Q: The target is a bacteriophage protein: MIPASEARELAGPTIRERVEALEPLIRAAAEKKQRQIILHDWWANVGYEGGAAWKEAEKILKEFGYTLEFFYEERQFVDMYAIVRW

The starting minibinder is: QSRRERLLRRLEELLIELREIIEAIREYGGSPEMIRAAERAYSIFRQMLINAKEYGESVEILEEIRRNWERYLRRYRERLEEIIRQQ

The two are predicted to dock like this:
């Protein structure tokens, strides 16, 4: 009998599926001759830099030639976002 | 109450605290830019909690989220205290 935690993980989207959801955004940016996208909301799907889900997302993106960066800014308030570059 | 349930409850408490901090920043005259950044952080944290429930995120991922939220909320509290001191 598999644990309930394993069953829940099987029912949810894989990290690969969450990364592949970026494709329309990447296509739209590339069509505008951009070489990056700034993701204010998407990183919530893979969490903080250095975590297990983030590392897997970074690995998957790297397989396709992208870099994934986490940006942390403490100017007026603490702000966080991800940047995917090609 | 399972470890997963305790972690989710803790995340809900932290999200409520962040909302309270943002409302206090408004009350004490935080700049529009500061408020926009804080609201963006709240929106992301709220989405992360929704995802954690819907995606069945592991206890390990929930612990990572909790640790980071505790760290960032400490910074948010410090920022609020600075604003209040300037009154």
């Amino acid at each position: 009998m598999i644990p309930a935690s394993e069953a829940r993980e099987l029912a949810g989207p894989t990290i690969r599926e969450r990364v592949e959801a970026l494709e329309p955004l990447i296509r739209a940016a590339a069509e505008k001759k951009q070489r990056q996208i700034i993701l204010h909301d998407w990183w919530a799907n893979v969490g903080y830099e250095g975590g297990a889900a983030w590392k897997e997302a970074e690995k998957i993106l790297k397989e396709f030639g992208y870099t994934l960066e986490f940006f942390y800014e403490e100017r007026q308030f603490v702000d966080m976002y991800a940047i995917v570059r090609w | 109450q399972s470890r997963r349930e305790r972690l989710l409850r803790r995340l809900e408490e932290l999200l409520i605290e962040l909302r309270e901090i943002i409302e206090a920043i408004r009350e004490y005259g935080g700049s529009p830019e500061m408020i926009r950044a804080a609201e963006r952080a709240y929106s992301i944290f709220r989405q992360m909690l929704i995802n954690a429930k819907e995606y069945g995120e592991s206890v390990e991922i929930l612990e990572e989220i909790r640790r980071n939220w505790e760290r960032y909320l400490r910074r948010y509290r410090e920022r609020l205290e600075e604003i209040i001191r300037q009154q």

A: All structures and outcomes here are computed predictions, untested by experiment.

Q: The first candidate has R4D, S31E and Y72F. Binder Arg4 lies against target Arg8, Ser31 grazes target Gln76, and binder Tyr72 meets target Tyr48, Tyr72, Val78 and Met80. Is the predicted effect on affinity positive, negative, or null?

A: Negative, so the starting design remains the baseline. No reliable pose emerges to explain why.

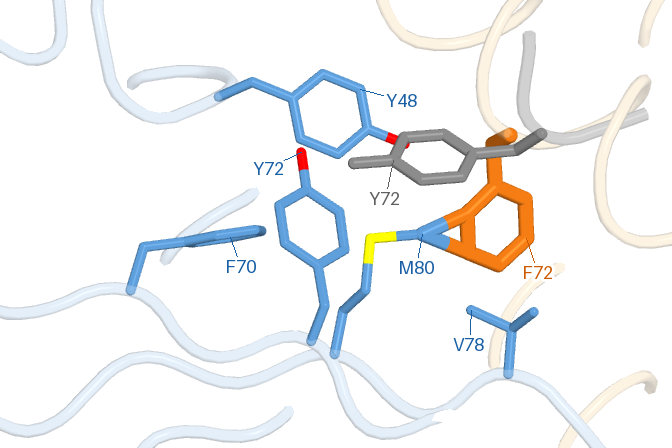
Binder Y72F, with the old side chain gray, the new one orange, and target Tyr48, Tyr72, Val78 and Met80 blue. Throughout, dashed lines are the polar contacts of just the one model drawn; the description keeps to bonds found in a majority of the models.

Q: Binder Ile25 touches target Phe77, Ile61 grazes target Ala53, and Leu49 and Glu54 lack stable partners. How should I25L, L49I, E54R and I61Y together rank against the baseline?

A: Far above it in predicted binding, making this the new baseline. The pose shifts. Binder Tyr61 hydrogen-bonds to target Tyr48's backbone and rests against Tyr48 and Gly51. Binder Arg54 bonds to target Glu9's backbone and meets Gly12, despite the target's positive Arg18 nearby. Leu25 and Ile49 make no lasting contact, so the new backbone anchors probably explain the gain.

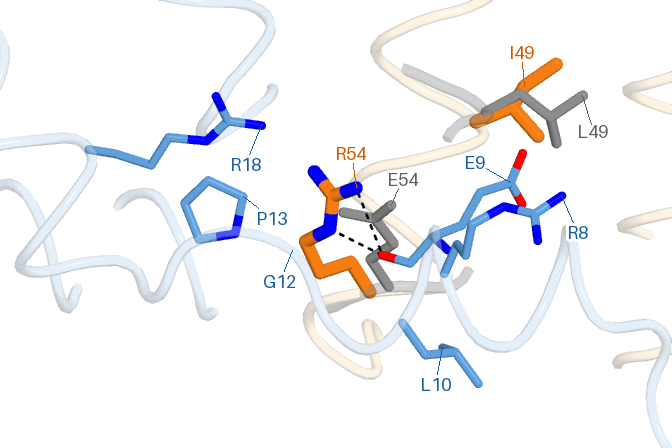
E54R and L49I near target Glu9, Gly12 and Arg18, with the old binder overlaid on the new pose.

Q: Binder Glu57 bonds to the backbone of target Ala52 and Ala53, while Tyr61 and Asn68 bond to target Tyr48. Do E57T, Y61Q and N68S leave predicted affinity intact?

A: No, it drops sharply, and the binder's placement becomes uncertain. The smaller side chains may be unable to reach those partners.

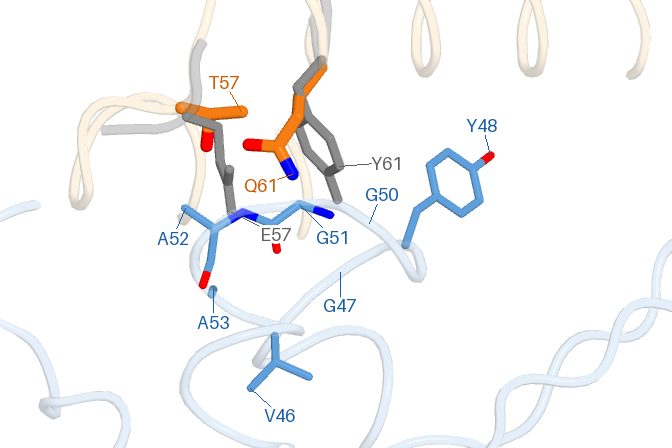
Y61Q and E57T overlaid on the earlier pose, near target Tyr48, Gly51, Ala52 and Ala53.

Q: Consider R40D, K53H, Y61F and Y72F. Binder Arg40 forms salt bridges with target Asp41 and Asp79, and Lys53 with target Glu9. Binder Tyr61 holds target Tyr48, and binder Tyr72 touches target Tyr72 and Val78. I only have budget for improvements. Does this qualify?

A: It doesn't; predicted binding falls steeply. Those salt bridges vanish, and binder Phe61 keeps its packing but lacks the hydroxyl for a backbone bond. Placing Asp40 beside the target's aspartates plausibly adds repulsion.

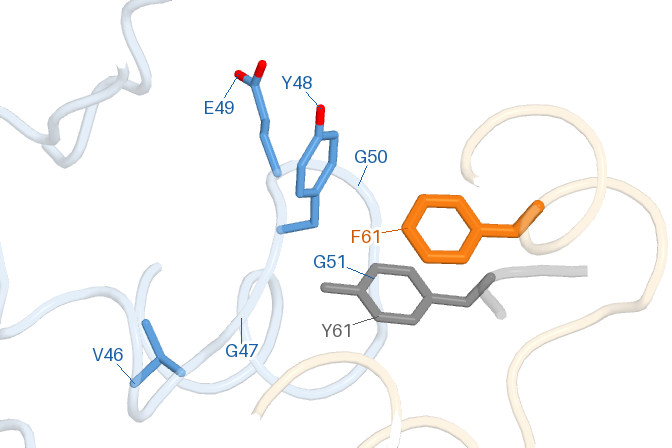
Y61F beside target Tyr48, Gly50 and Gly51.

Q: Binder Ser43 has no stable partner, Glu64 touches target Tyr48, and binder Tyr72 still meets target Tyr72 and Val78. Is predicted binding preserved with S43R, E64R and Y72R?

A: Preserved and improved, so these replacements join the baseline. Binder Arg64 adds a hydrogen bond to target Glu49's backbone, Arg72 keeps target Val78, and Arg43 stays free. The added bond may be what helps, though no replacement is tested alone.

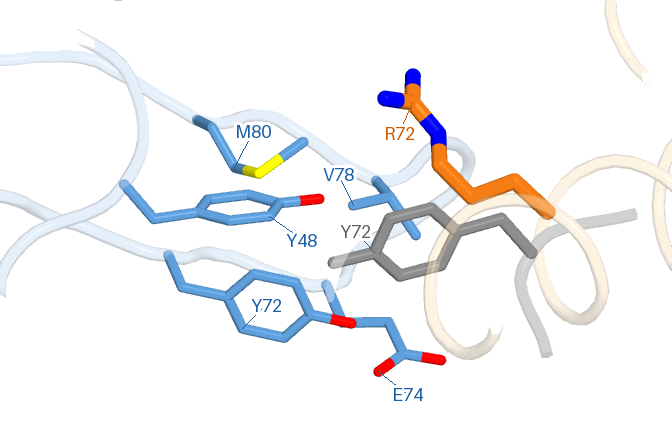
Binder Y72R near target Tyr72, Glu74 and Val78.

Q: Binder Tyr61 and Ile65 contact target Tyr48, and Arg72 contacts target Val78. Is the predicted effect of Y61F, I65L and R72Y positive, negative, or null?

A: Negative. Binder Tyr72 regains broader packing and Leu65 keeps its contact, but Phe61 lacks the backbone bond, and binder Asn51 and Tyr55 stop bonding to target Arg18. Extra packing apparently cannot repay those polar losses.

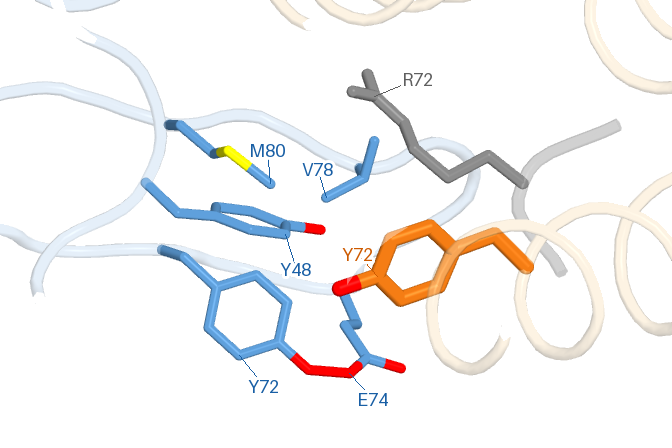
Binder R72Y near target Tyr72, Val78 and Met80.

Q: Binder Met48 touches target Trp43 and Tyr48, Arg54 meets target Gly12 and Pro13, and Trp69 bonds to target Tyr48. Where does a candidate with M48F, R54E and W69F rank?

A: Far below the baseline in predicted binding. Binder Glu54 gains a salt bridge to target Arg18, but Phe48 loses target Trp43, Phe69 disengages, and Tyr55 loses its hydrogen bonds. A rigid ring may fit poorly at position 48, and phenylalanine lacks tryptophan's hydrogen-bond donor.

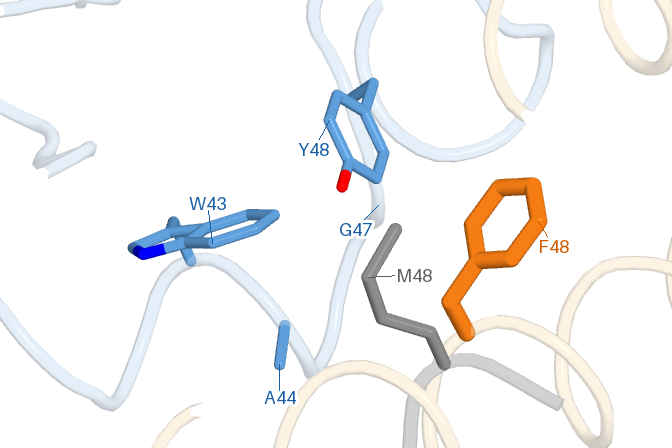
M48F beside target Trp43, Gly47 and Tyr48.

Q: Binder Asn51 bonds to target Arg18 and the Ala44 backbone, while Glu57, Tyr61 and Arg64 grip the target backbone between Tyr48 and Ala53. Does predicted affinity survive N51H, E57N, Y61L and R64V?

A: No, it drops greatly. The pose shifts, binder His51 merely rests against target Asn45 and Gly47, and the other replaced positions let go. Losing so much hydrogen bonding is the likely cause.

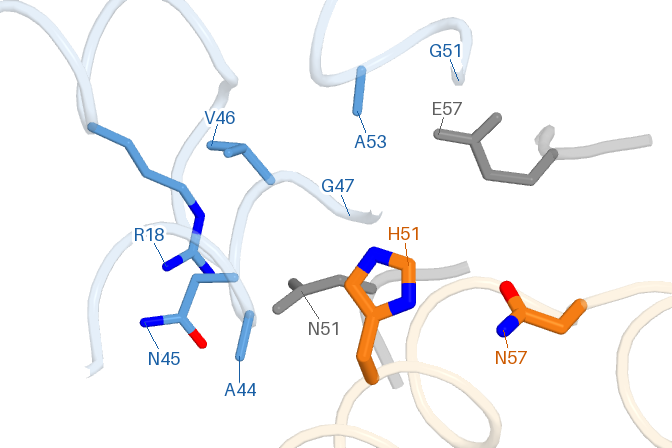
N51H and E57N near target Arg18, Asn45, Gly47 and Ala53.

Q: Binder Asn51 bridges target Arg18 and Ala44, Asn68 bonds to target Tyr48, and Arg72 touches target Val78. Do N51F, N68L and R72M earn a place in my budget?

A: They don't; predicted binding is much weaker. Each new side chain finds packing, Phe51 against target Arg18, Asn45 and Val46, but the asparagines' hydrogen bonds are gone. Hydrophobic contact seems a poor substitute here.

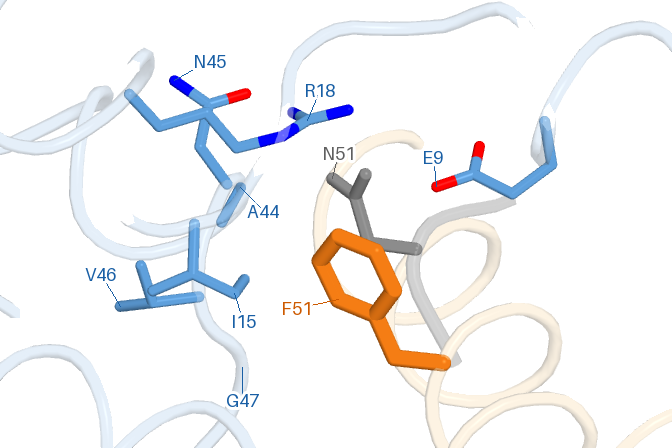
N51F beside target Arg18, Asn45 and Val46.

Q: Binder Met34 grazes target Phe77, Phe45 has no lasting contact, and Met48 sits against target Trp43 and Tyr48. Is predicted binding preserved with M34L, F45L and M48V?

A: Preserved and improved, and this becomes the baseline. Binder Leu34 and Ala37 settle against target Phe77, Val48 keeps both aromatic partners, and Leu45 stays out of contact. Compact, branched side chains may suit these rings better than flexible methionine, though the replacements' contributions cannot be separated.

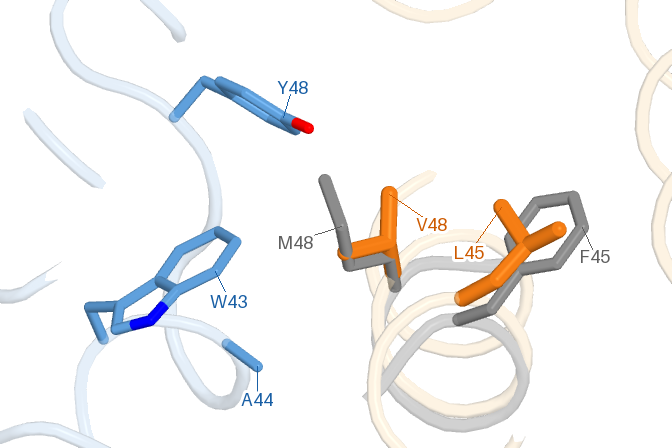
M48V and F45L near target Trp43, Ala44 and Tyr48.

Q: Binder Ile44 meets target Trp43, and Ile65 target Tyr48. Glu33 skims target Phe77, and Gln47 target Ala44 and Asn45. Is the predicted effect of E33D, I44V, Q47R and I65R positive, negative, or null?

A: Strongly negative, with no dependable pose. Trimming position 44 and putting a charge at 65 might spoil the packing against the target's aromatic rings.

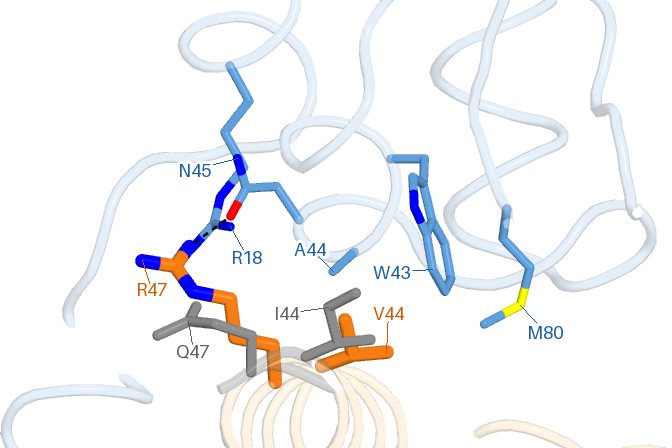
I44V and Q47R near target Trp43, Ala44 and Asn45.

Q: Binder Leu34 touches target Phe77 and Ile65 target Tyr48, while Arg71 and Tyr76 brush target Tyr72 and Phe77 respectively. How do L34Y, I65V, R71L and Y76F rank?

A: Below the baseline in predicted binding. Binder Tyr34 and Val65 keep their partners, and Leu71 and Phe76 lose only marginal ones, so the contacts leave the decline unexplained.

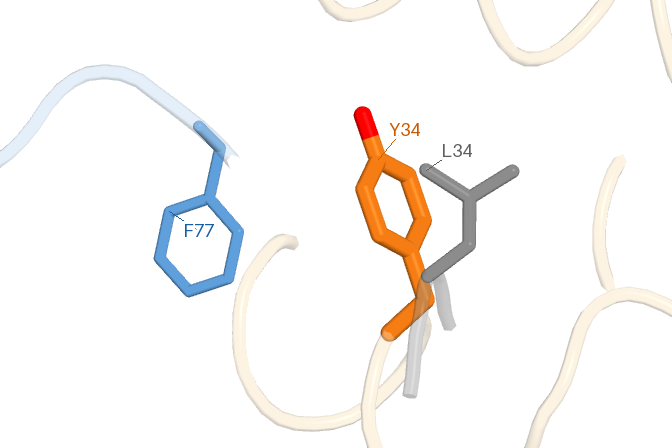
L34Y beside target Phe77.

Q: Take I44W, K53L, Y55I and E57M. Binder Ile44 meets target Trp43, Lys53 grazes target Leu10, Tyr55 bonds to target Pro13 and Arg18, and Glu57 to target Ala52 and Ala53. Is predicted affinity intact?

A: No, it falls heavily, and no trustworthy pose remains. Isoleucine and methionine cannot reproduce those side-chain hydrogen bonds, and tryptophan may crowd position 44.

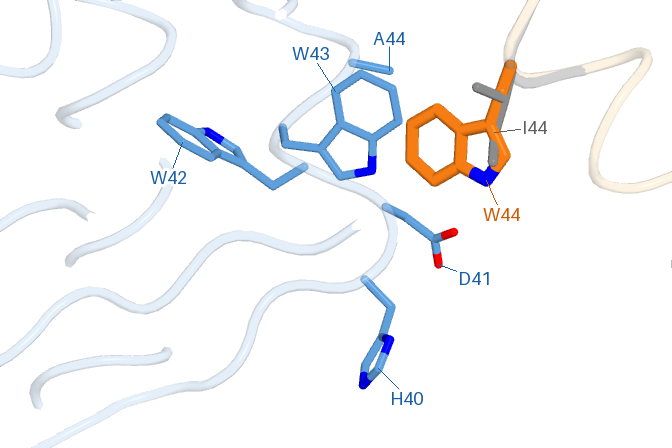
I44W overlaid on the earlier pose, near target Asp41, Trp43 and Ala44.

Q: Binder Tyr55, Tyr61 and Arg64 bond to the backbone of target Pro13, Tyr48 and Glu49 respectively. Do Y55T, Y61W and R64H qualify as an improvement?

A: They don't; predicted binding goes far down. The pose is unresolved, but perhaps these bonds need a reach and geometry that other donors cannot supply.

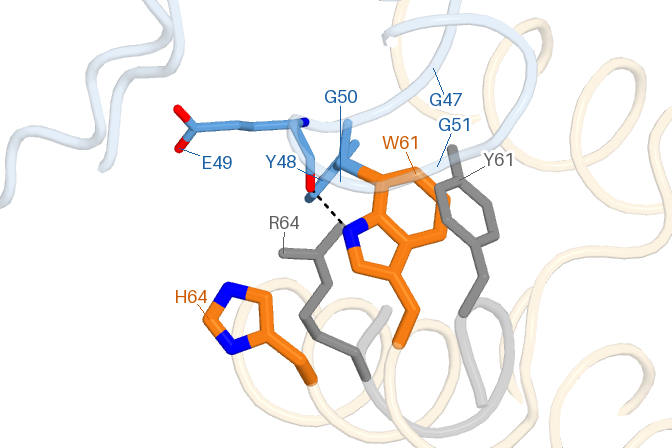
Y61W and R64H near target Tyr48, Glu49 and Gly51.

Q: Binder Tyr55 also lies against target Ile15 and Ala53, Ile65 touches target Tyr48, and Arg71 skims target Tyr72. Is predicted binding preserved with Y55W, I65F and R71I?

A: No, it is greatly reduced. Binder Trp55 and Phe65 retain the packing and Ile71 sits free, but position 55 no longer bonds to target Pro13 or Arg18. That suggests the tyrosine hydroxyl matters.

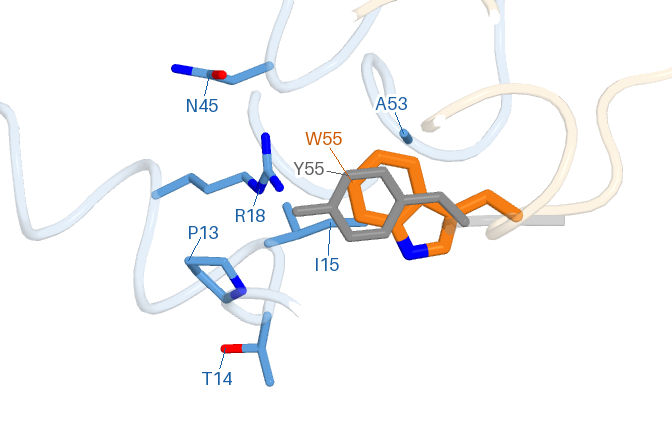
Y55W near target Pro13, Ile15, Arg18 and Ala53.

Q: Binder Ala37 touches target Phe77, which Glu33 only grazes, and Tyr61 holds target Tyr48. Is the predicted effect of E33L, A37Q and Y61I positive, negative, or null?

A: Negative. Binder Ile61 meets target Gly50 and Gly51 but loses Tyr48. Binder Gln37 hardly reaches target Phe77, Leu33 is free, and Arg40 loses its bridge to target Asp79. These losses probably add up.

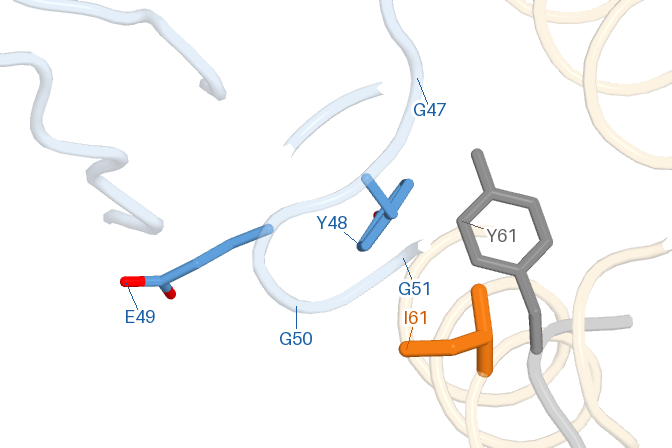
Y61I beside target Tyr48, Gly50 and Gly51.

Q: Binder Asn51 bonds to target Arg18 and Ala44, Arg71 brushes target Tyr72, and Arg75 has no regular partner. Where do N51F, R71Y and R75T rank?

A: Far below the baseline in predicted binding, without a credible pose. Both candidates carrying Phe51 fare badly, which points toward the lost asparagine without proving it responsible.

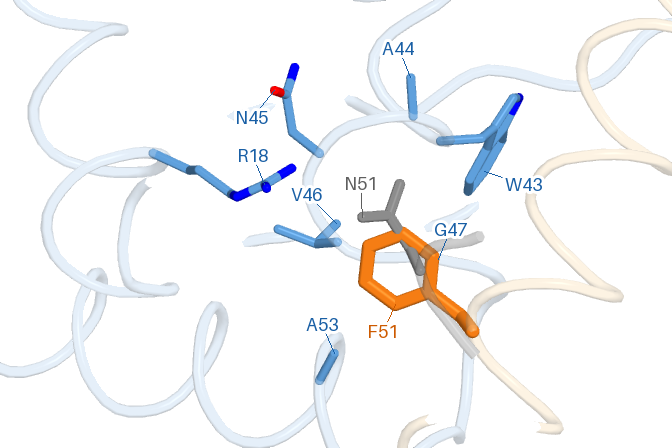
N51F near target Arg18, Ala44 and Asn45.

Q: Binder Ile44 touches target Trp43, Gln47 skims target Ala44 and Asn45, and Asn51 and Tyr55 share target Arg18. Do I44M, Q47S, N51M and Y55E leave predicted affinity intact?

A: No, it drops sharply. Binder Met44 and Ser47 gain packing with target Ala44, but Met51 and Glu55 lose the hydrogen bonds, and Glu55 approaches target Glu56. Lost bonds and repulsion likely outweigh the packing.

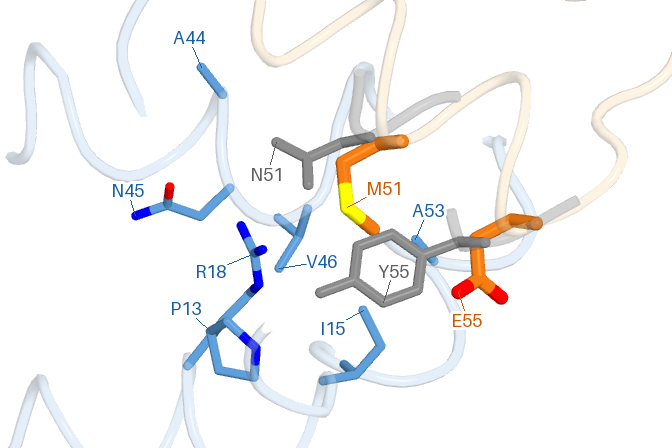
Y55E and N51M near target Pro13, Arg18, Asn45 and Ala53.

Q: Binder Ile16 and Gly56 lack stable contacts, and Lys53 grazes target Leu10. Do I16E, K53I and G56E merit my budget?

A: They don't; predicted binding is about flat, so the baseline stands. None of the new side chains engages the target, which probably explains the tolerance.

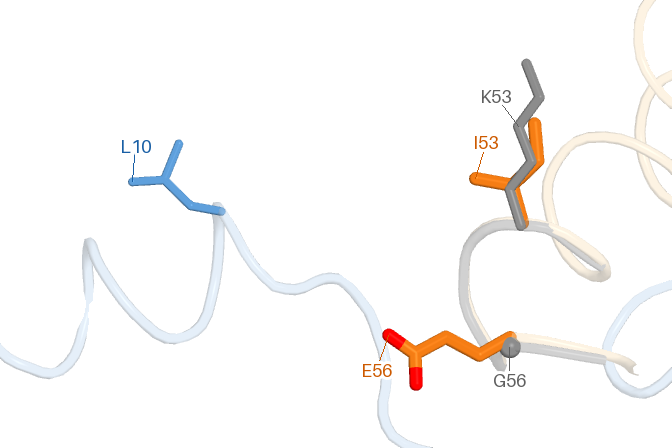
K53I and G56E near target Leu10.

Q: Which design is best overall?

A: The one carrying I25L, M34L, S43R, F45L, M48V, L49I, E54R, I61Y, E64R and Y72R. Its interface is confidently modelled, and it is predicted to bind far better than the start: QSRRERLLRRLEELLIELREIIEALREYGGSPELIRAAERAYRILRQVIINAKRYGESVEYLERIRRNWERRLRRYRERLEEIIRQQ

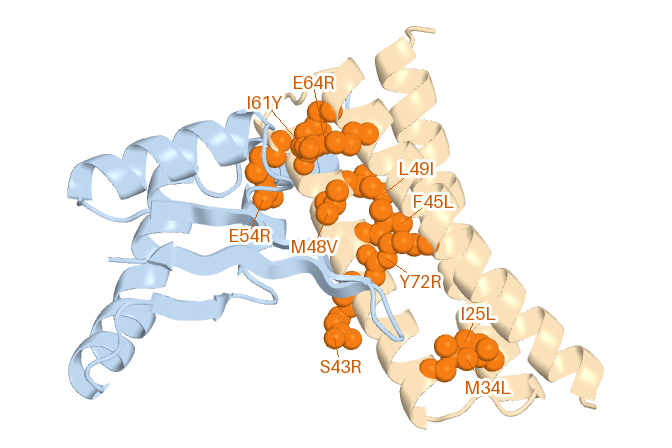
The final complex, with the target pale blue, the binder pale orange, and side chains changed from the start as orange spheres.

Q: What does this target want from a binder?

A: The predictions favor precise hydrogen bonds, especially to the target's backbone. On the binder, that means Asn51 and Tyr55 around target Arg18, Arg54 reaching target Glu9, and Glu57, Tyr61 and Arg64 along the target's Tyr48 to Ala53 stretch. Binder Arg40 supplies positive charge for target Asp41 and Asp79.

They also favor modest aliphatic side chains against aromatic rings: binder Leu34 and Ala37 on target Phe77, and Ile44, Val48 and Ile65 across target Trp43 and Tyr48. Binder Trp69 adds a bond to target Tyr48, and Arg72 covers target Val78.

They disfavor trading polar anchors for hydrophobic bulk, removing the tyrosine hydroxyls at 55 and 61, and placing acids at 40 or 55. Because the replacements come in groups, each single-position preference remains an inference.